An antibody Fv against the growth inhibitor PemK

The surface covered by the starting antibody combined a hydrophobic patch on the target's strands, neighbouring loops with exposed nonpolar side chains, and several positive charges. The target was the growth inhibitor PemK from Bacteroidota, possibly a single domain of it. All structures and binding effects described here came from computer prediction, with nothing measured.

Target sequence: MRGKIVLVPFPFEDFSTRKVRPALCLSEPIGKFEHVIVAFISSKISDQLEETELELNPMDNLWQKTGLITKSILKLHKMVALPKNLILRELGMFPQDKKHELDHKIKEIFGLK

Starting Fv: VH: EVQLQQSGPELVQPGASVKISCKTSGYTFTDNIMHWVKQSHGKSLEWIGGIEPSNGETSYKQSFKDKATLTVDKSSSTAYMELNSLTSEDSAVYYCATERWDYWGQGTLVTVSA VL: DILLTQSPAILSVSPGERVSFSCRASQSVDYDFHWFQQRINGSPRLLIEYIPFRKSGIPSRFSGSGSGTDFTLTINSVESEDIADYYCQQTNGLPLTFGSGTKLEIK

In silico complex, binder last:
């Protein structure tokens, strides 16, 4: 699961609207209930990226591996744990050439060395 | 196999009411929102509303709030839509559909005669 | 309400040709966009669920593309069984809405 970009339900919305959003899996399934920690990916582009955000751009070398349809922002400060069975489908993989940047930002968020 | 079997065609007079049924099988009825859709002859599809069978909660398009009433019978895995105060503008085919839109009933033709 | 505008109203193509259906949303609908086929006397059939994903069992000649407000359904090589009306749908906001449809005819 870790490193997969997946499509998940947007939690706790109106029951008659089934919105979905992409998310990055940050963990393997955890415990008997198989929760996966994910960070949401947004297509809403802002003028400035927060330190907890990472851009995924169609011009990136490994863009095709992500399965994303448009320029997007990974929001590492928007993490949740959700049951694996709520994942609707797998879109692709987080681009490996950005892994160092991802790891650095996660360490910063949690104050790890 | 998932199946949604709707009740048969209705020919009704203006001002009457009709109750359309959608009997389901092949999936867990209580886990799936049921949608209802109107299709007037030669026109597009129009979402009427949806119902959560587990608790009976409903959501309606505003224009149908006073026209349609959605209910369920969990024991028979059947969804219902009642249309009241019928006019010629209500003449259409009405569909039930599952939460993810992957299964639809065969449609129920309602004709409101002048 | 989110308006979905489909164009053209009618497409007429020869068997084996590539055809594309256009649908424009009045505001961004993100991934919450779907395509349906409706054959004469039939119920709608889901082709593309949450753009661009093709539903299981749908022939590979069908594909969905686009993002934001501009979406396309493509049939790579039209077959006679593809004669139908095609509808787009959004589920990003209430009320849920459908496009007015595009009729596909085979010459």
């Amino acid at each position: 699961m870790r490193g997969k970009i997946v499509l998940v339900p947007f939690p706790f919305e109106d029951f008659s609207t089934r919105k979905v959003r992409p998310a990055l899996c940050l963990s393997e399934p955890i415990g008997k209930f198989e929760h996966v920690i994910v960070a949401f990916i947004s297509s809403k582009i802002s003028d400035q990226l927060e330190e907890t955000e990472l851009e995924l751009n169609p011009m990136d070398n490994l863009w095709q591996k992500t399965g994303l349809i448009t320029k997007s922002i990974l929001k590492l400060h928007k993490m949740v744990a959700l049951p694996k069975n709520l994942i609707l489908r797998e879109l692709g993989m987080f681009p490996q050439d950005k892994k160092h940047e991802l790891d650095h930002k996660i360490k910063e968020i949690f104050g790890l060395k | 196999e998932v199946q949604l079997q709707q009740s048969g065609p209705e020919l009704v007079q203006p001002g009457a009411s009709v109750k359309i049924s959608c009997k389901t099988s092949g999936y867990t009825f209580t886990d799936n929102i049921m949608h209802w859709v109107k299709q007037s002859h030669g026109k597009s599809l129009e979402w009427i509303g949806g119902i959560e069978p587990s608790n009976g909660e409903t959501s309606y398009k505003q224009s149908f709030k006073d026209k349609a009433t959605l209910t369920v019978d969990k024991s028979s895995s059947t969804a219902y839509m009642e249309l009241n105060s019928l006019t010629s503008e209500d003449s259409a085919v009405y569909y039930c559909a599952t939460e993810r839109w992957d299964y639809w009933g065969q449609g129920t033709l309602v004709t409101v005669s002048a | 309400d989110i308006l979905l505008t489909q164009s053209p109203a009618i497409l007429s193509v020869s068997p084996g040709e590539r055809v594309s259906f256009s649908c424009r949303a009045s505001q961004s609908v993100d991934y919450d966009f779907h395509w349906f086929q409706q054959r004469i006397n039939g119920s709608p059939r889901l082709l593309i669920e949450y753009i661009p994903f093709r539903k299981s069992g749908i022939p590979s000649r069908f594909s969905g593309s686009g993002s934001g407000t501009d979406f396309t359904l493509t049939i790579n090589s039209v077959e006679s069984e593809d004669i139908a009306d095609y509808y787009c749908q959004q589920t990003n906001g209430l009320p849920l809405t459908f496009g007015s449809g595009t009729k596909l005819e085979i010459k």

Heavy-chain residues carry the prefix H:, light-chain residues L:, and target residues none; numbering is sequential along each chain. At the start, L:Y31 and L:Y50 covered the patch formed by L7, V20, P22, I69 and L88, while the heavy chain surrounded F15. Acidic side chains paired with R18, R21 and R89. A script chose the changes, making each mutant from the working design, the best so far, against which it was judged.

Mutant 1. L:G93→I reduced predicted binding, and the change was dropped. This CDR-L3 glycine had only grazed T17, and with isoleucine the complex could not be modelled reliably. A branched side chain may have crowded the loop or disfavoured a backbone shape open to glycine.

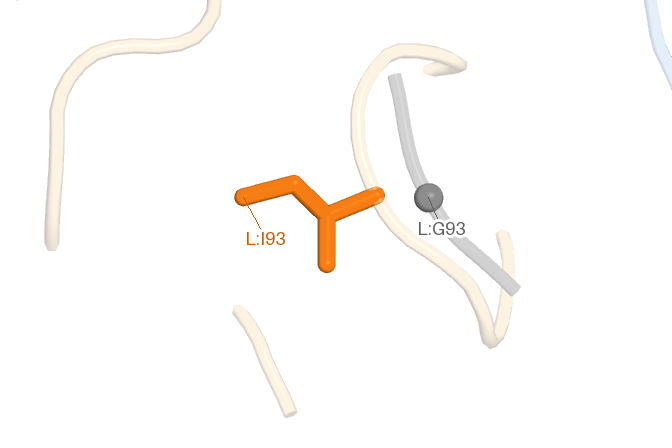
L:G93→I, with no target residue near enough to draw; close-ups show old side chains in gray, new ones in orange and target residues in blue. Dashes in these pictures mark polar contacts in a single prediction; the text follows the consensus of the predictions, so the two can differ.

Mutant 2. With H:E52→Q, L:D30→E and L:L96→A, computed binding went down. H:E52 in CDR-H2 had rested against F15, L:D30 in CDR-L1 had formed a salt bridge with R21 and a hydrogen bond to S43, and L:L96 in CDR-L3 had brushed S16 and T17. No dependable binding arrangement emerged, and no single change could be blamed.

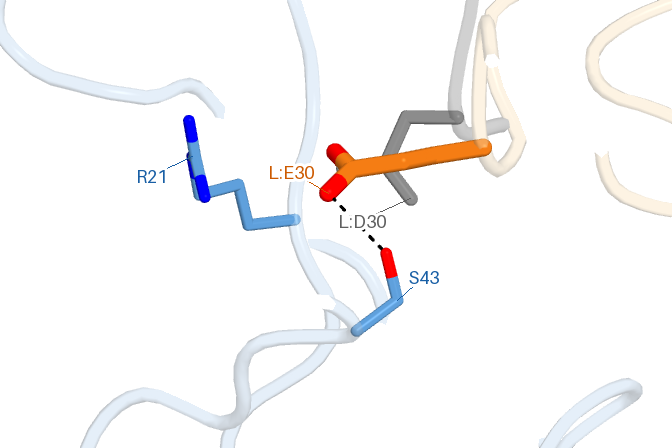
L:D30→E beside the target's R21 and S43.

Mutant 3. H:I51→Y, L:D30→G and L:N92→Y together reduced predicted binding. Glycine removed the carboxylate that had engaged R21 and S43. Bulky rings replaced H:I51, at the fringe of F15, and L:N92, whose backbone had hydrogen-bonded to K19. The antibody's placement became uncertain, leaving the cause unresolved.

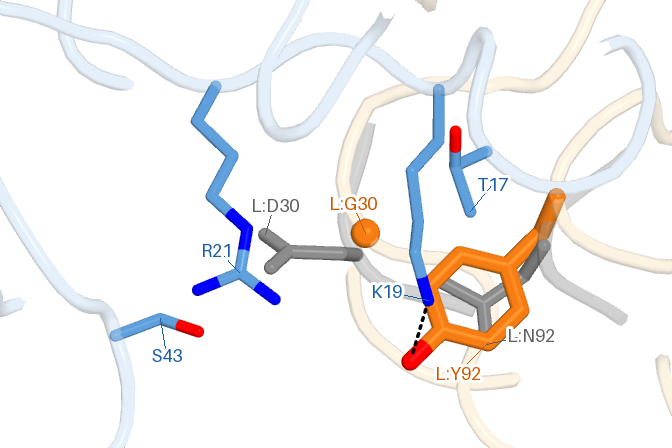
L:N92→Y and L:D30→G with the target's T17, K19, R21 and S43.

Mutant 4. Computed binding went down with L:E49→S. This framework glutamate had formed a salt bridge with R89, which a short, neutral serine could not replace. The model no longer settled on a clear complex, suggesting that the charge pair helped anchor the light chain.

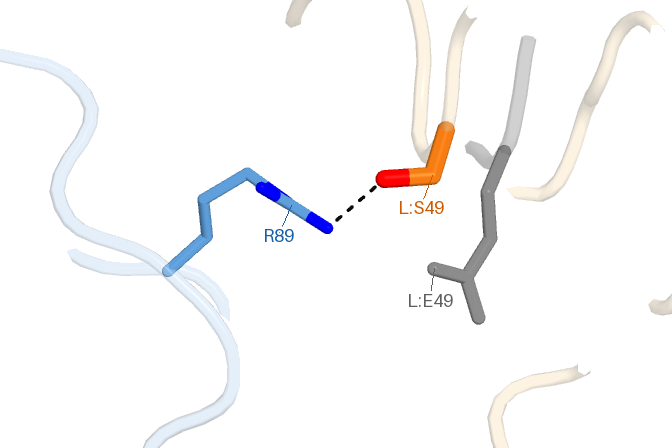
L:E49→S near the target's R89.

Mutant 5. L:P52→R greatly improved predicted binding and gave a new working design. The CDR-L2 proline had leaned on I69, whereas arginine hydrogen-bonded to the backbone of L91. L:Y31 also reached L91, and L:E49 fitted more closely against R89, although L:Y50 lost its hydrogen bond to the R18 backbone. A long hydrogen-bond donor, or the removal of proline's constraint, probably let this loop sit better along the strand.

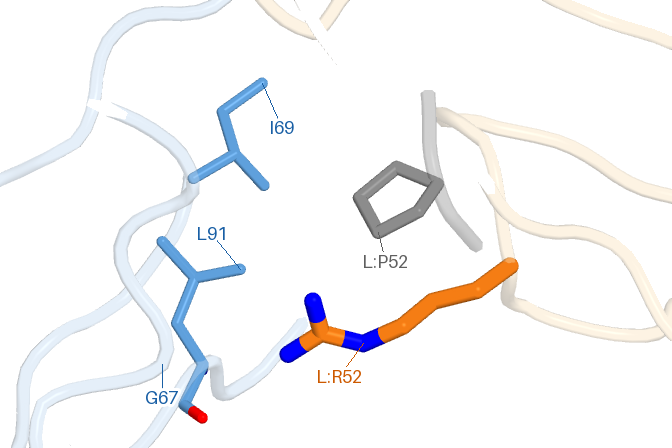
L:P52→R with the target's G67, I69 and L91.

Mutant 6. For H:E52→Q, H:W101→F and L:R52→P, computed binding went down sharply. The restored proline returned to I69, the hydrogen bond to L91 vanished, and L:Y50 slipped off L7 and L88. Position H:52 still touched F15, and H:101 had no lasting contact either way. Given mutant 5, the reversal at L:52 was the likeliest cause.

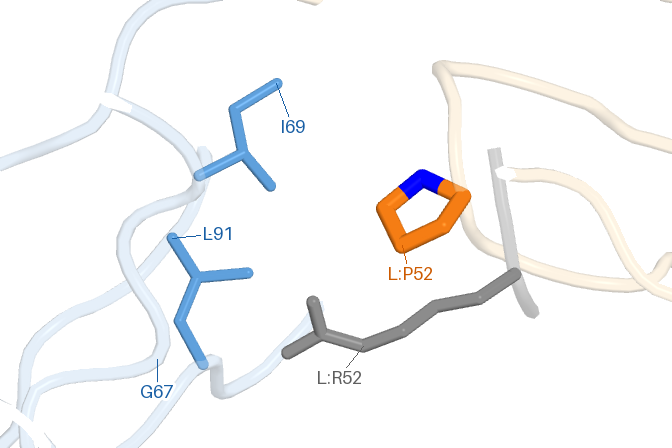
L:R52→P with the target's G67, I69 and L91.

Mutant 7. L:L96→A left predicted binding essentially unchanged, so the working design stayed. Leucine and alanine both merely skimmed T17, and H:W47 picked up a contact with S16. In this background, the larger side chain apparently contributed little.

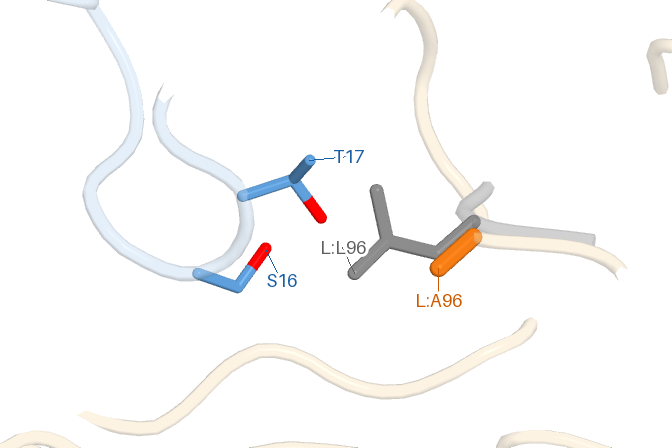
L:L96→A near the target's S16 and T17.

Mutant 8. Predicted binding held level with L:Y50→W, which was not kept. Tryptophan covered L7, V20 and L88 as tyrosine had, and extended to R89, while L:E49 lost its close fit against that arginine. Either aromatic ring seemed to suit this hydrophobic patch.

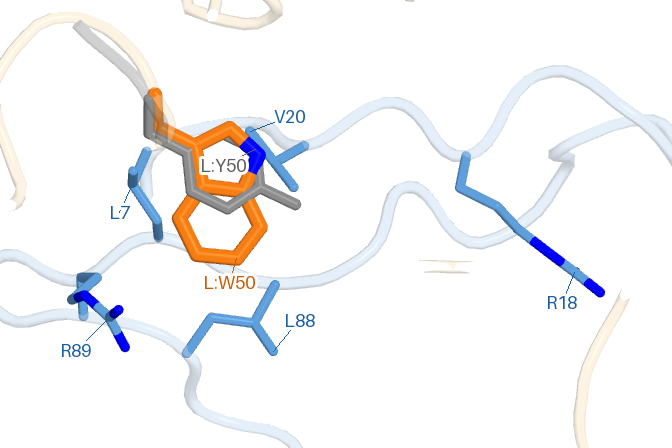
L:Y50→W among the target's L7, R18, V20, L88 and R89.

Mutant 9. H:R100→A made no appreciable difference to computed binding. The CDR-H3 arginine had been in marginal contact with L88, and alanine lay against R18 instead. Neither the length nor the charge of this side chain appeared important.

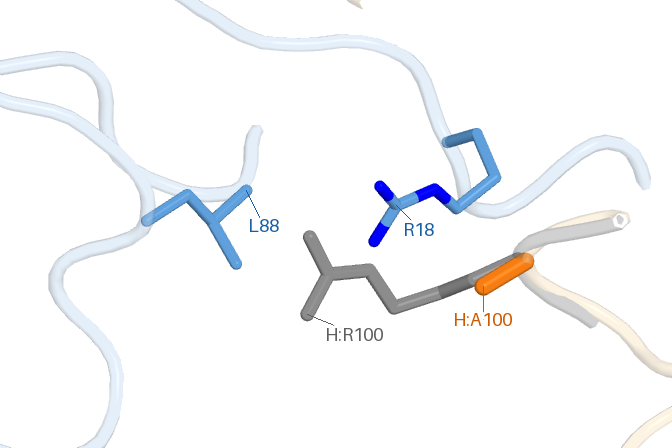
H:R100→A with the target's R18 and L88.

Mutant 10. After L:D30→Y, L:I51→L and L:L96→V, predicted binding was about the same. Tyrosine traded the hydrogen bond to S43 for contact across R21, P22, S43 and I69. Leucine kept the I69 contact, and valine drew away from T17. L:D32 gained a salt bridge with R21, but L:R52 lost its bond to L91, so gains and losses may have cancelled.

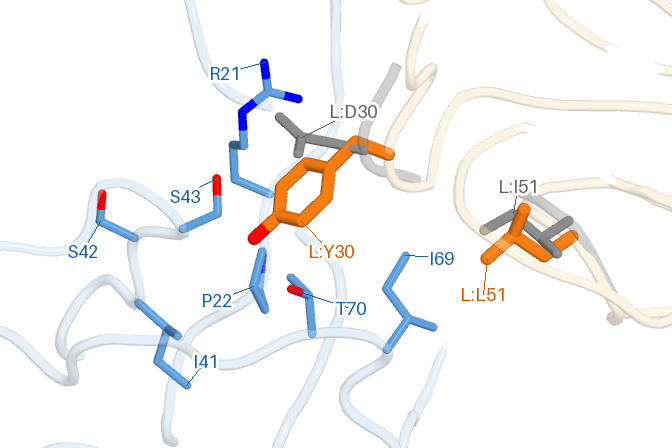
L:D30→Y and L:I51→L with target residues including R21, P22, S43 and I69.

Mutant 11. H:I51→M, H:R100→P and L:Y50→G strongly reduced predicted binding, and no credible complex was found. Both heavy-chain positions had been peripheral, near F15 and L88 respectively, whereas glycine removed the ring covering L7, V20 and L88. That loss was the natural suspect, although proline could also have distorted CDR-H3.

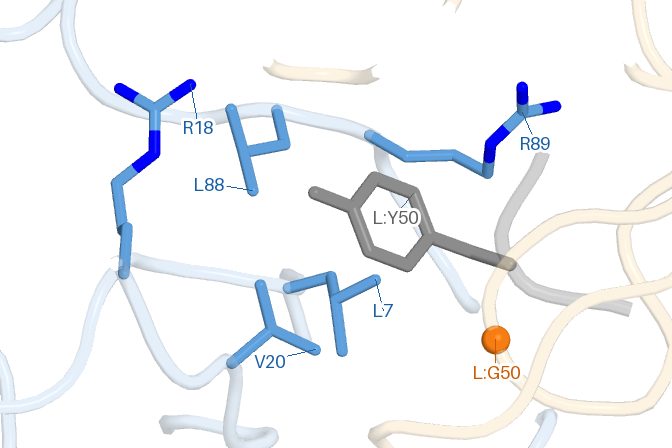
L:Y50→G with the target's L7, R18, V20, L88 and R89.

Mutant 12. Computed binding hardly moved with H:S59→V. Serine in CDR-H2 had lightly touched F15 and S16, and valine made firmer nonpolar contact with F15. H:R100 meanwhile came near the like-charged R89, perhaps offsetting any benefit.

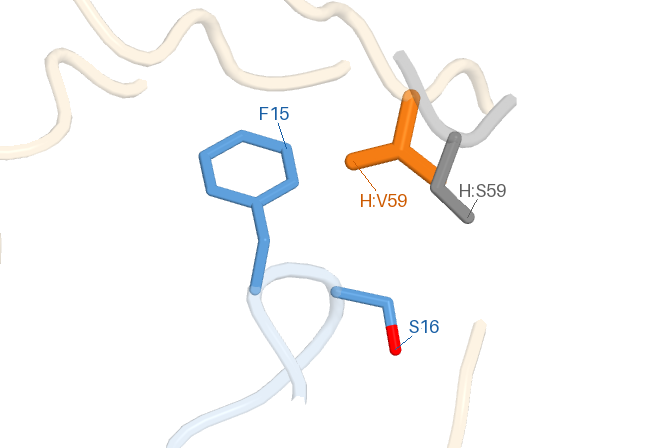
H:S59→V beside the target's F15 and S16.

Mutant 13. H:I51→A, H:T58→D and H:R100→N left predicted binding much as it was. Position H:51 lost its faint contact with F15, H:58 kept one, and H:100 shifted from the edge of L88 to that of R18. Even the salt bridge between H:E99 and R18 disappeared without net cost, suggesting a tolerant region.

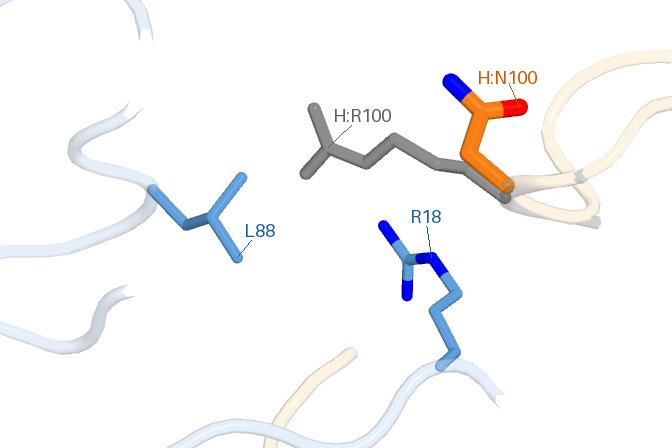
H:R100→N with the target's R18 and L88.

Mutant 14. With L:T91→W, computed binding went up, and the change joined L:R52 in the working design. The threonine's backbone had hydrogen-bonded to T17, while tryptophan only grazed R18. L:Y31 gained contact with L68, but L:D32 lost its contact with K19 and its bond to the V20 backbone. These contacts did not clearly explain the gain; the large ring may have reseated the light chain.

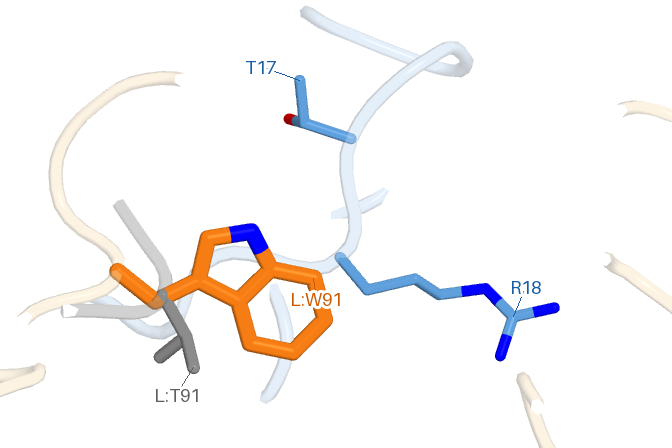
L:T91→W near the target's T17 and R18.

Mutant 15. L:Y50→N reduced predicted binding. Tyrosine had spanned L7, V20, L88 and R89; asparagine kept L7 and R89, hydrogen-bonding to the latter, but gave up V20 and L88. L:Y31 also left L68, and the L:R54 backbone lost its bond to R89. New hydrogen bonds from L:D32 and L:N92 did not compensate. Together with the tolerated tryptophan, this pointed to a need for broad nonpolar coverage.

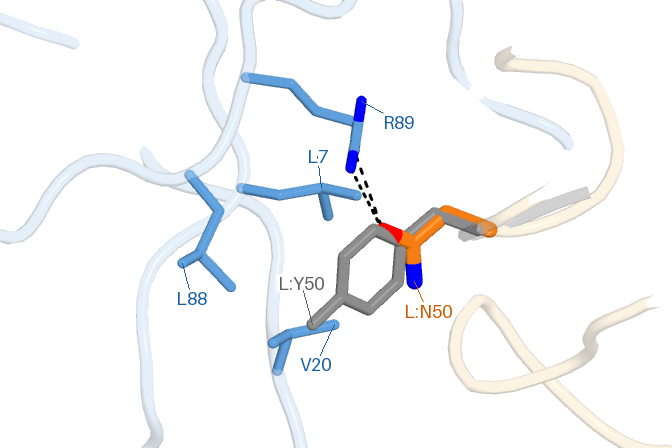
L:Y50→N among the target's L7, V20, L88 and R89.

Mutant 16. H:N32→H, H:E52→Q and L:L94→T improved predicted binding, and all were kept. H:32 in CDR-H1 and L:94 in CDR-L3 had no persistent target contact before or after. Glutamine gave up the salt bridge that H:E52 had by then formed with R18, and H:I33 also lost touch with R18. The contacts did not account for the improvement, and no change could be credited alone.

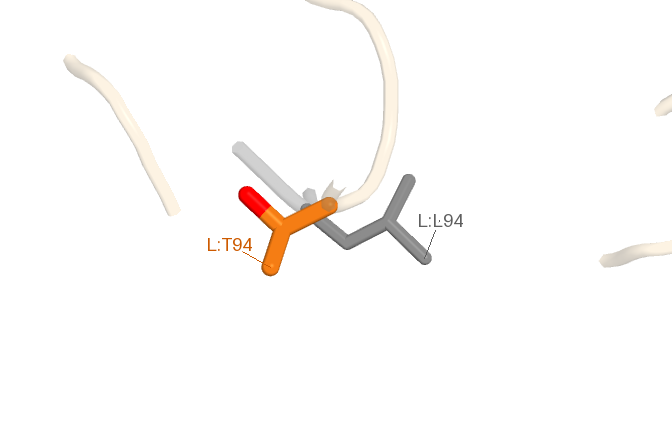
L:L94→T, with no target residue near enough to draw.

Mutant 16 was the best design overall, carrying H:N32→H, H:E52→Q, L:P52→R, L:T91→W and L:L94→T. Its predicted binding was far better than that of the start, and its interface was modelled with confidence.

Final Fv: VH: EVQLQQSGPELVQPGASVKISCKTSGYTFTDHIMHWVKQSHGKSLEWIGGIQPSNGETSYKQSFKDKATLTVDKSSSTAYMELNSLTSEDSAVYYCATERWDYWGQGTLVTVSA VL: DILLTQSPAILSVSPGERVSFSCRASQSVDYDFHWFQQRINGSPRLLIEYIRFRKSGIPSRFSGSGSGTDFTLTINSVESEDIADYYCQQWNGTPLTFGSGTKLEIK

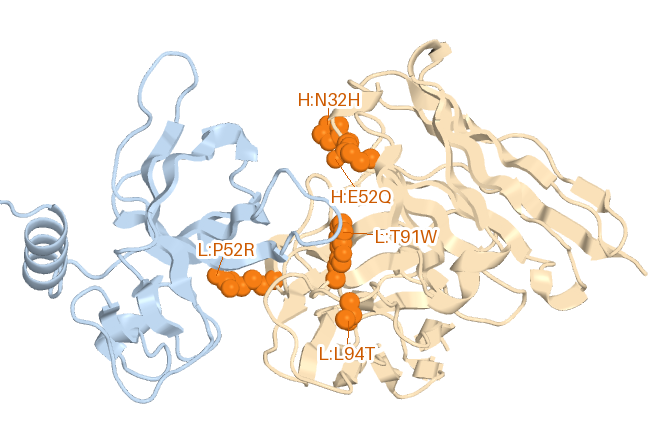
The final complex, with the target in pale blue, the binder in pale orange and side chains differing from the start as orange spheres.

For this target, the predictions favoured an interface carried mainly by the light chain. They called for an aromatic ring at L:50 over L7, V20 and L88, and an acid at L:49 facing R89. Arginine was preferred at L:52, where it finally hydrogen-bonded to the backbones of G67 and L91, as was tryptophan at L:91, which ended up against F15 and R18. L:Y31 covered L7, P22, L68, I69 and L91, though it was never varied. The heavy chain's contacts around F15, along with H:100 and L:96, appeared more forgiving, and salt bridges to R18 seemed dispensable. The predictions argued against a small or short polar residue at L:50, proline at L:52, removing the charge at L:49, and a bulky branched side chain at L:93.